Biochemist: The target is an HTH crp-type domain-containing protein from Commensalibacter communis: MTKIENNGQIVKKEVFKVIVCNTKKIIEDEFDILSEYSQEVLCILLTIKKNLRKDCNEEIQISFEELCHYSDEDFISVTLLSLSDVRKSAQQLEAKGYLIRDKDGFLMLAQRDV

The starting antibody Fv, numbered sequentially along each chain, is: VH: QVQLQESGPGLVAPSQSLSITCTVSGFSLTRKKVNWVRQPPGKGLEWLGMISREGTTSYNSALKSRLSISKDNSKSQVFLKMNSLHTDDTARYYCARSSMSALDYWGQGTTLTVSS VL: DIVLTQSPASLSASVGETVTITCRASGNILRMLAWYQQKQGKSPQLLVYYASNLADGVPSRFSGSGSGTQYSLKINSLQPEDFGSYYCQHGRRSSSTFGGGTKLEIK

Computed backbone of the complex, before any changes:
């Protein structure tokens, strides 16, 4: 768990938070220039969002380390992401506007502007 | 408007080499990957390989010893070379652009016949 | 390499019927799956990408679904122009394979 600092800086947690929301639309040309690992991290988070129960305010938190071994009912953990690759992917996805930090320091899928 | 067009020799003898050129327009080879796919007569699609924006290549593992893909970004051209041809390499050869891991635009294809 | 097992290999149906074609992957492809239609003598055309997104100009009677290793293409209210061959394809990590294809014949 990442510490929260009280020095006026947001503590950056190495944890994704996924909620039911309308996410930023993926633009093909912007997606295609992401690294392959960033593409996979984004696709994993979008898959988790798609599987959330929409009739309740379901929220899933998944750490960067947990994402390295991502699995679902059908998934065999034969394709792993390193923690370094997840960190680099999170940085790229945030820089490109696919992820945003919330007030508690969690990384979230960016929501669609109205 | 995105377009891809293949150009190749049509007929080649066994054991010789194939060279096919894909000429693209409407997009830059520095922004999109290009794939090669073939289809033998009456059969399904077989992926051969691709070249990335940066020039990195990936190949069908069953064919990789015979394949080479390269490109010239300034000429908007992608090249497929295949060595040691067999008669069962007879097929229609396509180039196709990748976007979001799918092949969104395809050329019309060029037919290669490998025959003595 | 990830193998895509597509079924059925062939299918006959009448205009107005609903059909479903399936594609099973030997490993997780993270919804990086596409569907193509190929009419005889023509190049393949993209129908669906990212498992469920329709390509531009594709009629809404086509739909894709699935996640993990199990994916489907559904065609509602078949039209005469829908006959031809259908292929699934994965594109994970700059590698690709196609399913074996499904030939759809309309009576």
């Amino acid at each position: 768990m990442t510490k929260i600092e009280n020095n006026g800086q947001i503590v950056k947690k190495e944890v994704f938070k996924v909620i039911v929301c309308n996410t930023k639309k993926i633009i093909e040309d912007e997606f295609d220039i992401l690294s392959e690992y960033s593409q996979e991290v984004l696709c994993i988070l979008l898959t988790i969002k798609k599987n959330l129960r929409k009739d309740c305010n379901e929220e899933i938190q998944i750490s960067f380390e947990e994402l390295c071994h991502y699995s679902d009912e059908d998934f065999i953990s034969v394709t792993l992401l390193s923690l370094s690759d997840v960190r680099k992917s999170a940085q790229q996805l945030e820089a490109k506007g696919y992820l945003i930090r919330d007030k508690d320091g969690f990384l979230m899928l960016a929501q669609r502007d109205v | 408007q995105v377009q891809l067009q293949e150009s190749g020799p049509g007929l080649v003898a066994p054991s010789q080499s194939l060279s096919i050129t894909c000429t693209v327009s409407g997009f830059s080879l520095t922004r999109k990957k290009v794939n090669w796919v073939r289809q033998p007569p009456g059969k399904g699609l077989e992926w051969l390989g691709m070249i990335s924006r940066e020039g990195t290549t990936s190949y069908n593992s069953a064919l990789k010893s015979r394949l080479s893909i390269s490109k010239d970004n300034s000429k908007s051209q992608v090249f497929l070379k295949m060595n040691s041809l067999h008669t069962d390499d007879t097929a229609r050869y396509y180039c196709a652009r990748s976007s979001m891991s799918a092949l969104d635009y395809w050329g019309q294809g060029t037919t290669l016949t490998v025959s003595s | 390499d990830i193998v895509l097992t597509q079924s059925p290999a062939s299918l006959s149906a009448s205009v107005g019927e609903t059909v479903t074609i399936t594609c099973r992957a030997s490993g997780n492809i993270l919804r990086m799956l596409a569907w193509y239609q190929q009419k005889q003598g023509k190049s393949p055309q993209l129908l669906v990408y990212y498992a469920s997104n329709l390509a531009d100009g594709v009629p809404s009677r086509f739909s894709g679904s699935g996640s993990g290793t199990q994916y489907s293409l559904k065609i509602n209210s078949l039209q005469p122009e829908d006959f031809g061959s259908y292929y699934c394809q994965h594109g994970r990590r700059s590698s690709s394979t196609f399913g074996g294809g499904t030939k759809l014949e309309i009576k």

All structures and binding effects here are predictions from computer models, not measurements.

Trial 1 puts threonine in place of heavy-chain Ser99 and lysine in place of light-chain Tyr50. What happens?

Structural biologist: Ser99, in CDR-H3, hydrogen-bonds to the target's Glu28 and Asp32, while Tyr50, in CDR-L2, rests against its Cys43. The modelled interaction gets weaker. Threonine touches Glu28 but makes neither bond, and lysine only grazes the target's Ile26 and Cys43. Heavy-chain Arg53 also loses a hydrogen bond. These losses probably add up.

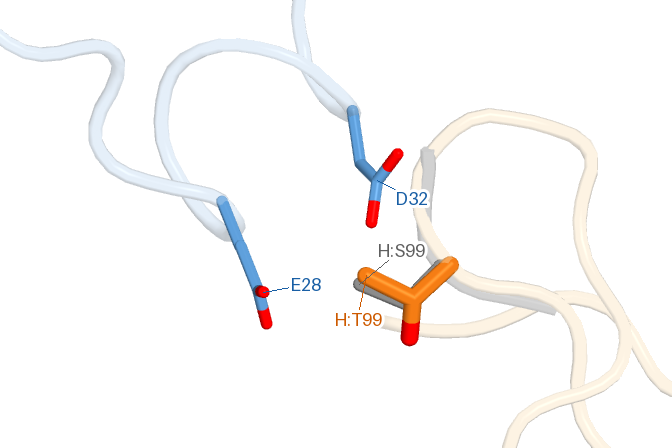
Threonine in place of heavy-chain Ser99 near target Glu28 and Asp32, with the old side chain gray, the new orange and target residues blue. In every panel, a dashed line is a polar contact in that particular model; some don't hold up in repeat predictions, and the text doesn't count them.

Biochemist: What about methionine in place of heavy-chain Arg53, with valine in place of light-chain Arg31?

Structural biologist: Arg53, in CDR-H2, lies against the target's Ile33 and hydrogen-bonds to its backbone. Arg31, in CDR-L1, touches the target's like-charged Lys50. The modelled interaction is essentially unchanged, so the working design stays. Methionine brushes target Asp32, and valine brushes Cys43 and Thr47. Relieving the repulsion may offset the lost bond.

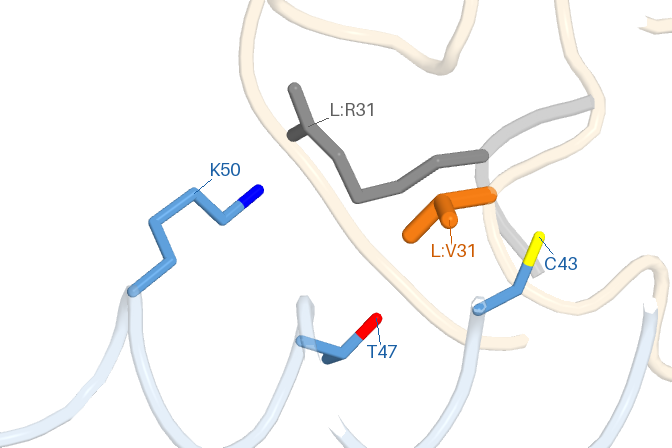
Valine in place of light-chain Arg31, with target Cys43, Thr47 and Lys50.

Biochemist: Trial 3 has isoleucine in place of light-chain Asn28 and lysine in place of light-chain Ser94. What do those positions do?

Structural biologist: Asn28, in CDR-L1, skims the target's Asp72, and Ser94, in CDR-L3, hydrogen-bonds to its Glu36. The pair is computed to be highly unfavorable, with no reliable binding arrangement. Lysine complements glutamate in charge, but may be too long for serine's spot.

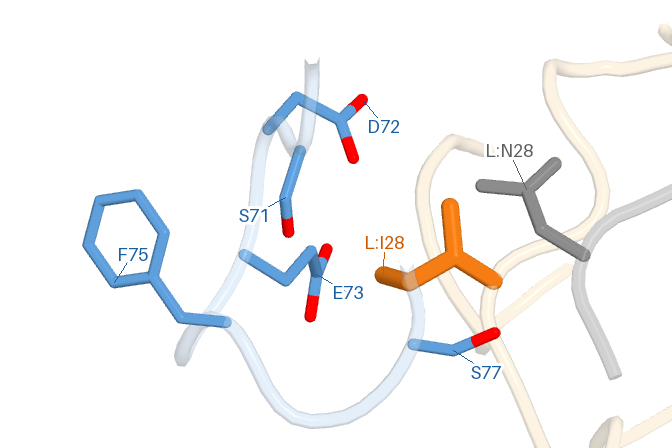
Isoleucine in place of light-chain Asn28, near target Asp72, Glu73 and Phe75.

Biochemist: And lysine in place of heavy-chain Arg53, with asparagine in place of light-chain Arg92?

Structural biologist: Arg53 holds the target's Ile33. Arg92, in CDR-L3, forms a salt bridge with the target's Glu40 and touches its Thr79. The modelled interaction gets much weaker, and the complex becomes uncertain. Since methionine was tolerated at 53 in another pairing, I suspect the loss of Arg92's charge.

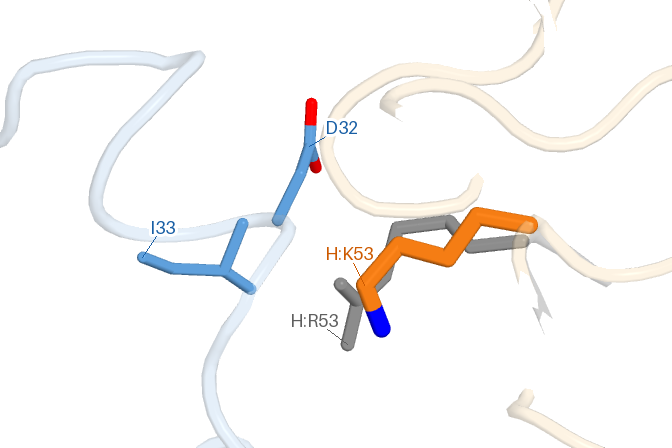
Lysine in place of heavy-chain Arg53, overlaid on the earlier pose by target Asp32 and Ile33.

Biochemist: How does tyrosine fare in place of both light-chain Asn28 and light-chain Arg93?

Structural biologist: Asn28 is peripheral, but Arg93 lies against the target's Tyr37 and makes another salt bridge to its Glu40. This is computed to be very unfavorable. With no dependable model of the complex, I cannot separate added bulk from lost charge.

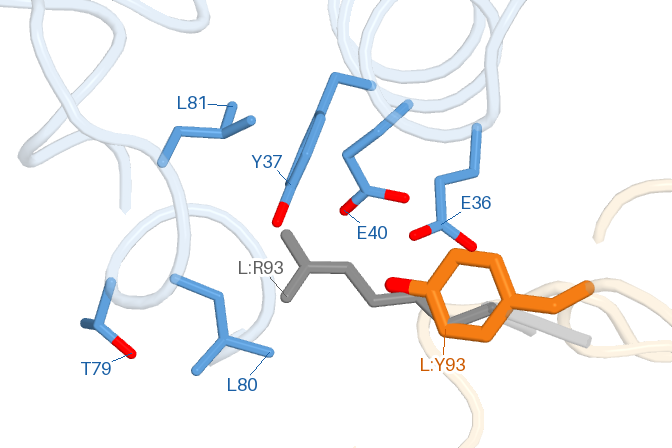
Tyrosine in place of light-chain Arg93, near target Glu36, Tyr37 and Glu40.

Biochemist: Trial 6 uses glutamate in place of heavy-chain Ser99 and asparagine in place of light-chain Arg93. What follows?

Structural biologist: Both original residues bond to target carboxylates. The modelled interaction gets far weaker, and the antibody finds no convincing position. Glutamate would bring negative charge beside the target's Glu28 and Asp32, making repulsion plausible.

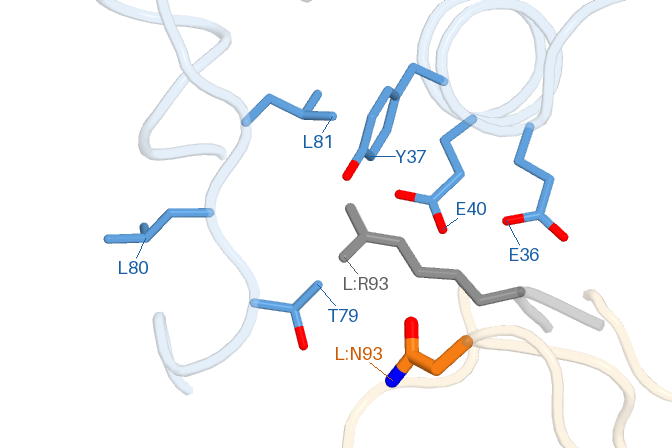
Asparagine in place of light-chain Arg93, overlaid on the earlier pose by target Tyr37 and Glu40.

Biochemist: What of phenylalanine in place of heavy-chain Met100, with serine in place of light-chain Arg93?

Structural biologist: Arg93 pairs with target Glu40. Met100, in CDR-H3, nestles against the target's Ile26, Glu28 and Phe31, and its backbone hydrogen-bonds to Asp32. The replacements are computed to be strongly unfavorable, leaving the placement unresolved. A rigid ring may not fit where flexible methionine does.

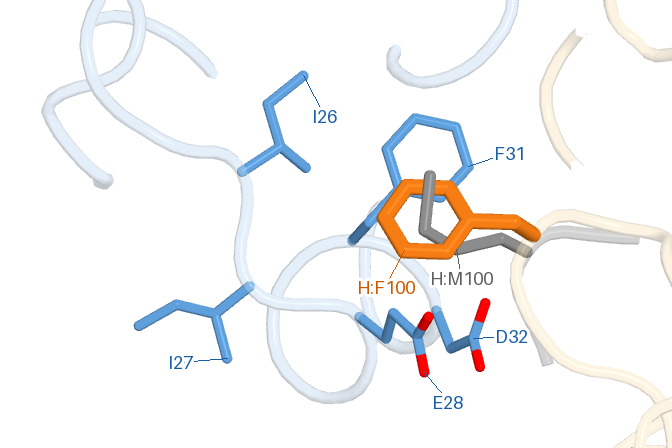
Phenylalanine in place of heavy-chain Met100, among target Ile26, Glu28 and Phe31.

Biochemist: And phenylalanine in place of heavy-chain Met100 again, now with glycine in place of light-chain Arg93?

Structural biologist: The same packing and salt bridge are at stake. The modelled interaction gets weaker than the working design's, though less drastically than with serine. The complex is again too uncertain to explain glycine's smaller penalty.

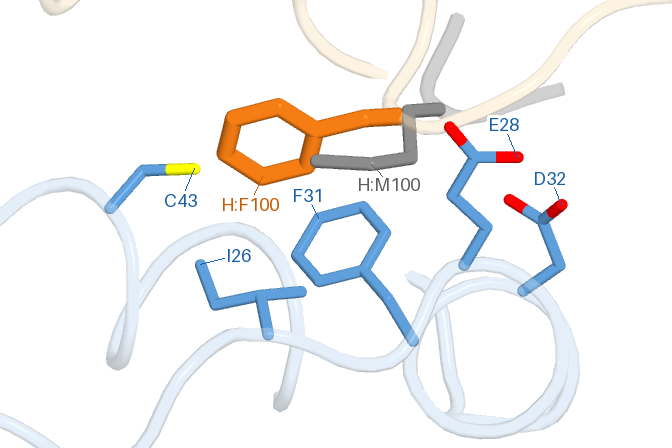
Phenylalanine in place of heavy-chain Met100, with target Ile26, Phe31 and Asp32.

Biochemist: Trial 9 puts lysine in place of light-chain Arg31 and aspartate in place of light-chain Arg92. How does that go?

Structural biologist: Arg31 neighbors the target's Lys50, and Arg92 pairs with its Glu40. The result is computed to be highly unfavorable, without a trustworthy structure. Lysine retains the like charge, while aspartate probably turns an attraction into a repulsion.

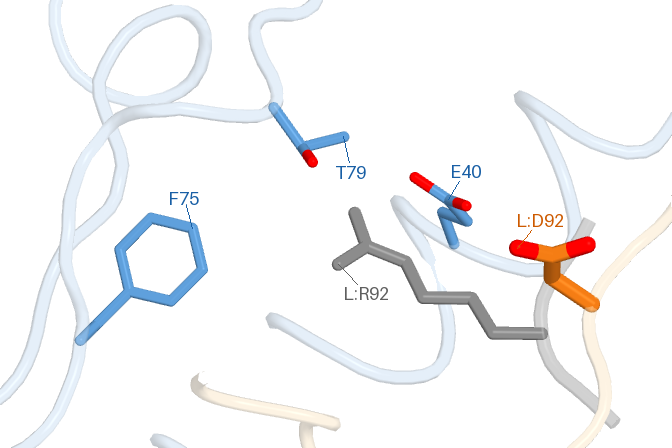
Aspartate in place of light-chain Arg92, overlaid on the earlier pose by target Glu40, Phe75 and Thr79.

Biochemist: What about valine in place of light-chain Gly27, with leucine in place of light-chain Arg93?

Structural biologist: Gly27, in CDR-L1, has no consistent contact, whereas Arg93 engages the target's Tyr37 and Glu40. The modelled interaction gets stronger, and this becomes the working design. Valine grazes target Ile76, and leucine lies against Glu36 and Glu40. Light-chain Leu30 gains the target's Cys43 and Thr47, and light-chain Met32 gains its Phe31, though both leave Glu40. So Arg93's salt bridge is dispensable here, perhaps because nonpolar packing improves.

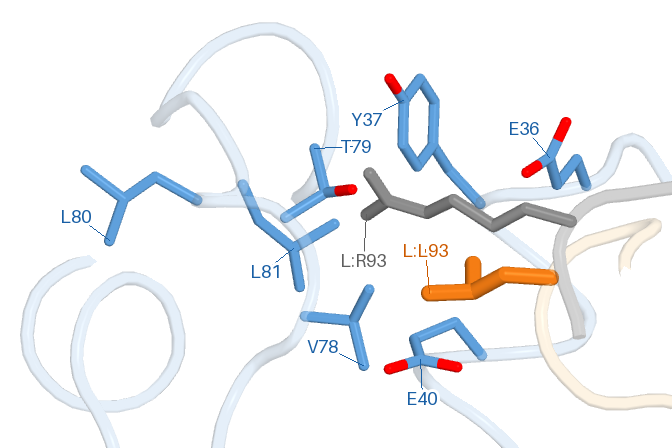
Leucine in place of light-chain Arg93, beside target Glu36, Tyr37 and Glu40.

Biochemist: From there, how does glutamate in place of heavy-chain Ser99 fare with isoleucine in place of light-chain Leu93?

Structural biologist: Ser99 now hydrogen-bonds only to the target's Asp32, and Leu93 touches its Glu36 and Glu40. The modelled interaction gets much weaker, with no credible arrangement. Glutamate facing aspartate is the likelier cause, although isoleucine's different branching could matter.

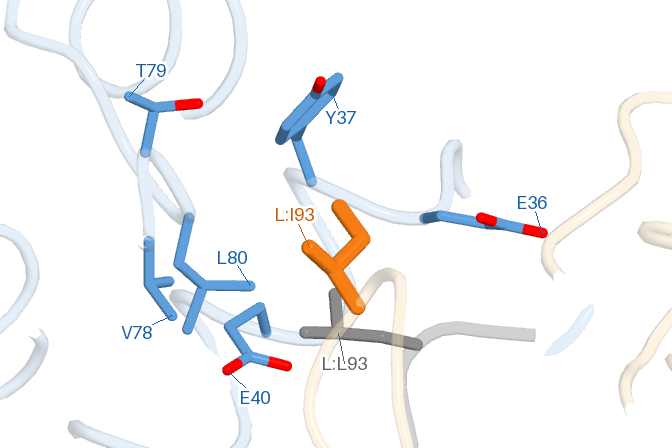
Isoleucine in place of light-chain Leu93, near target Glu36, Tyr37 and Glu40.

Biochemist: And aspartate in place of heavy-chain Ser99, with histidine in place of light-chain Leu93?

Structural biologist: That alters the same hydrogen bond and packing. It is computed to be very unfavorable, and the complex is poorly defined. A shorter acid would still face the target's Asp32, and histidine makes position 93 more polar.

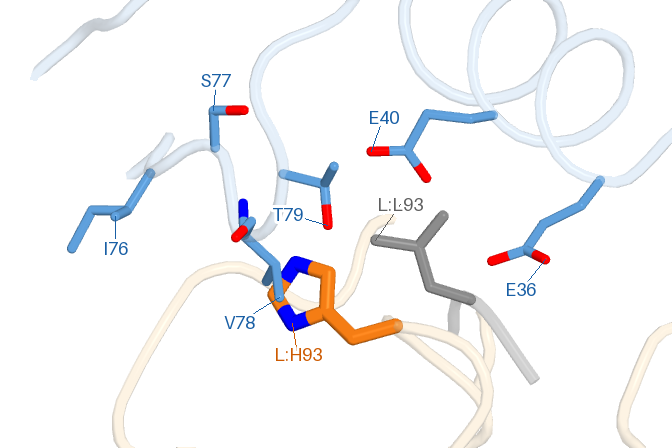
Histidine in place of light-chain Leu93, overlaid on the earlier pose by target Glu36 and Glu40.

Biochemist: Trial 13 has arginine in place of heavy-chain Ser99 and tryptophan in place of light-chain Tyr49. What happens?

Structural biologist: Ser99 bonds to target Asp32. Tyr49, a framework residue, touches and hydrogen-bonds to the target's Glu28. The modelled interaction gets far weaker, and no placement is reliable. Tryptophan lacks tyrosine's hydroxyl. Every replacement for Ser99 is also bigger, so limited room may matter beyond charge, though none is tested alone.

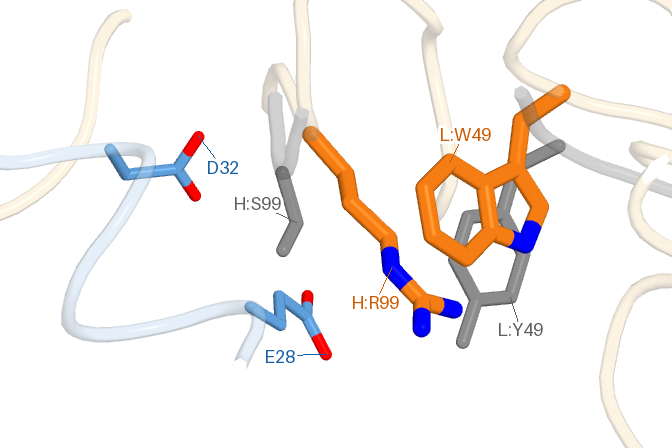
Arginine in place of heavy-chain Ser99 and tryptophan in place of light-chain Tyr49, near target Glu28 and Asp32.

Biochemist: What about isoleucine in place of both heavy-chain Lys33 and light-chain Leu30?

Structural biologist: Lys33, in CDR-H1, initially paired with the target's Glu36 but now just brushes its Gln39. Leu30, in CDR-L1, sits against the target's Cys43, Ile44, Thr47 and Phe75. The pair is computed to be strongly unfavorable, with an uncertain complex. Removing positive charge near an acidic surface could hurt, as could reshaping a snug hydrophobic contact.

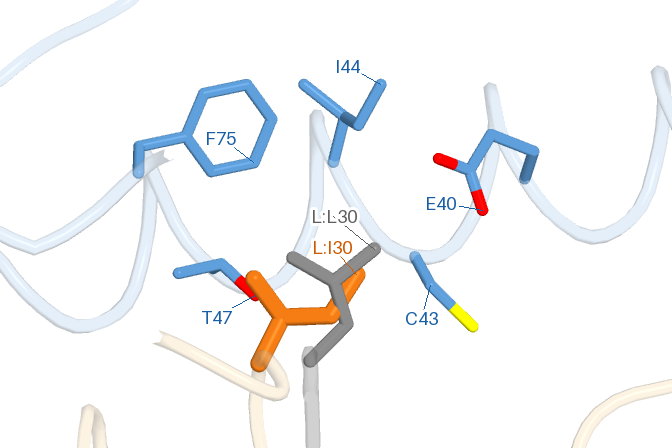
Isoleucine in place of light-chain Leu30, overlaid on the earlier pose by target Cys43, Ile44, Thr47 and Phe75.

Biochemist: And arginine in place of both heavy-chain Lys33 and heavy-chain Ser98?

Structural biologist: Lys33 only skims the target's Gln39, and Ser98, in CDR-H3, its Asp32. This is computed to be favorable and becomes the working design. Arg33 forms a salt bridge with the target's Glu36 and hydrogen-bonds to the backbone of its Asp32 and Leu34, as the broad guanidinium group allows. That probably explains the gain, though Arg98, still scarcely touching Asp32, may add useful charge.

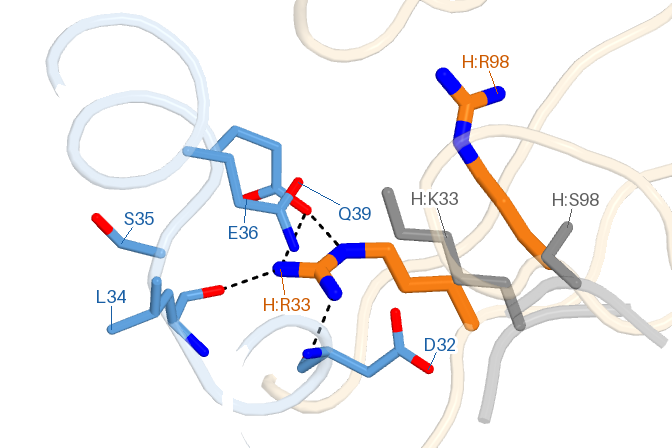
Arginine in place of heavy-chain Lys33 and Ser98, with target Asp32, Leu34 and Glu36.

Biochemist: Trial 16 puts arginine in place of heavy-chain Lys32 and tyrosine in place of heavy-chain Ser101. What follows?

Structural biologist: Lys32, in CDR-H1, makes salt bridges with the target's Asp29 and Asp32. Ser101, in CDR-H3, lightly touches its Phe31 and Gln39. The modelled interaction gets much weaker, with no settled arrangement. The charge is preserved, so crowding by either larger side chain seems plausible.

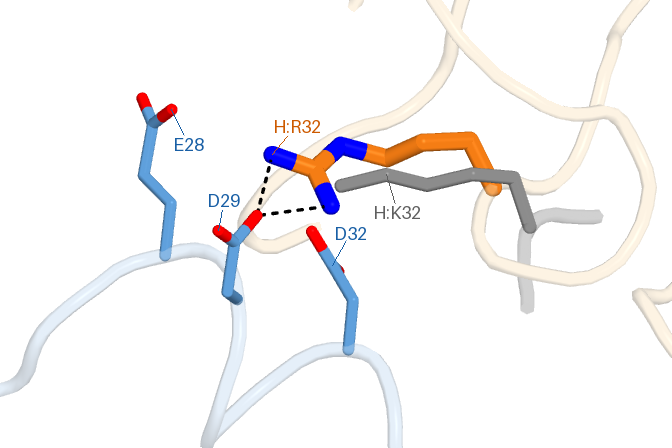
Arginine in place of heavy-chain Lys32, near target Glu28, Asp29 and Asp32.

Biochemist: How about asparagine in place of heavy-chain Arg33, with proline in place of light-chain Leu30?

Structural biologist: Arg33 binds the target's Glu36 and nearby backbone, while Leu30 covers its Cys43, Ile44 and Thr47. The replacements are computed to be highly unfavorable, giving no dependable complex. Asparagine lacks arginine's charge and reach, and proline may distort the loop.

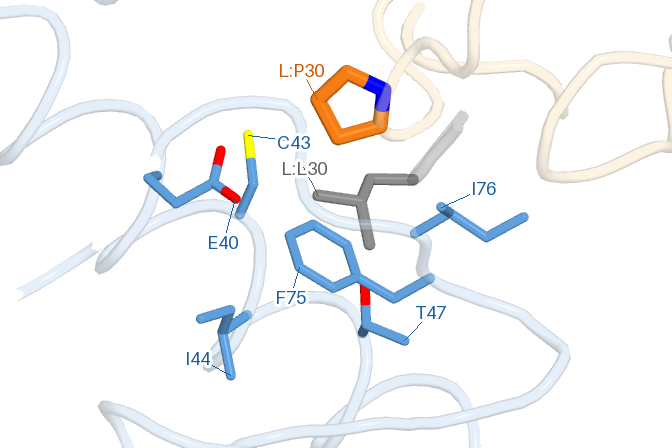
Proline in place of light-chain Leu30, near target Cys43, Ile44 and Thr47.

Biochemist: And glutamine in place of light-chain Asn28, with phenylalanine in place of light-chain Leu93?

Structural biologist: Asn28 now touches the target's Asp74, and Leu93 its Tyr37 and Glu40. The modelled interaction gets stronger, so both replacements enter the working design. Glutamine reaches target Phe75 as well as Asp74, phenylalanine rests on Glu40, and light-chain Ser67 gains contact with target Lys50. Glutamine's extra length may help, but the contacts don't show what the ring adds.

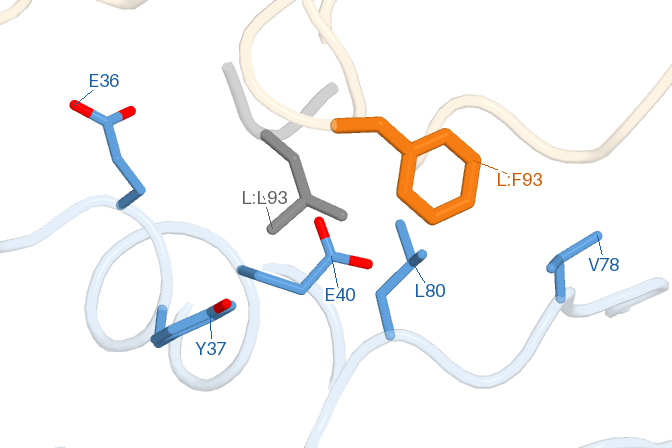
Phenylalanine in place of light-chain Leu93, beside target Glu36, Tyr37 and Glu40.

Biochemist: Which design comes out best overall?

Structural biologist: That one, with heavy-chain Arg33 and Arg98 and light-chain Val27, Gln28 and Phe93. Its interface is confidently modelled, and its predicted interaction is far stronger than the starting antibody's: VH: QVQLQESGPGLVAPSQSLSITCTVSGFSLTRKRVNWVRQPPGKGLEWLGMISREGTTSYNSALKSRLSISKDNSKSQVFLKMNSLHTDDTARYYCARRSMSALDYWGQGTTLTVSS VL: DIVLTQSPASLSASVGETVTITCRASVQILRMLAWYQQKQGKSPQLLVYYASNLADGVPSRFSGSGSGTQYSLKINSLQPEDFGSYYCQHGRFSSSTFGGGTKLEIK

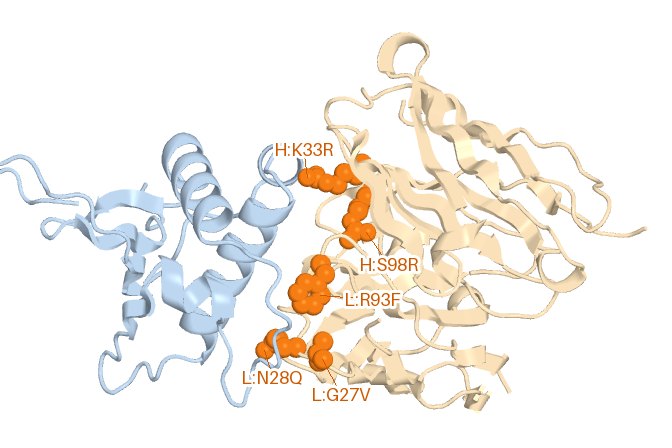
The final complex, with the target pale blue, the antibody pale orange and changed side chains as orange spheres.

Biochemist: What does this target want from a binder?

Structural biologist: The replacements all come in pairs, so individual preferences are inferences. The predictions favor positive charge facing the target's acids: heavy-chain Lys32 at Asp29 and Asp32, heavy-chain Arg33 at Glu36, and light-chain Arg92 at Glu40. They favor small hydrogen-bonding serines at heavy-chain 99 and light-chain 94, and light-chain Tyr49's hydroxyl at the target's Glu28.

For packing, they favor flexible heavy-chain Met100 against the target's Ile26 and Phe31, light-chain Leu30 against its Cys43, Ile44, Thr47 and Phe75, and light-chain Gln28 reaching the loop around Phe75. Light-chain 93 does well with leucine or phenylalanine, though isoleucine and tyrosine fare poorly in their pairings.

The predictions argue against acids at heavy-chain 99 or light-chain 92, extra bulk at those serines, stripping the charge from heavy-chain 33, and reshaping light-chain Leu30 or heavy-chain Met100.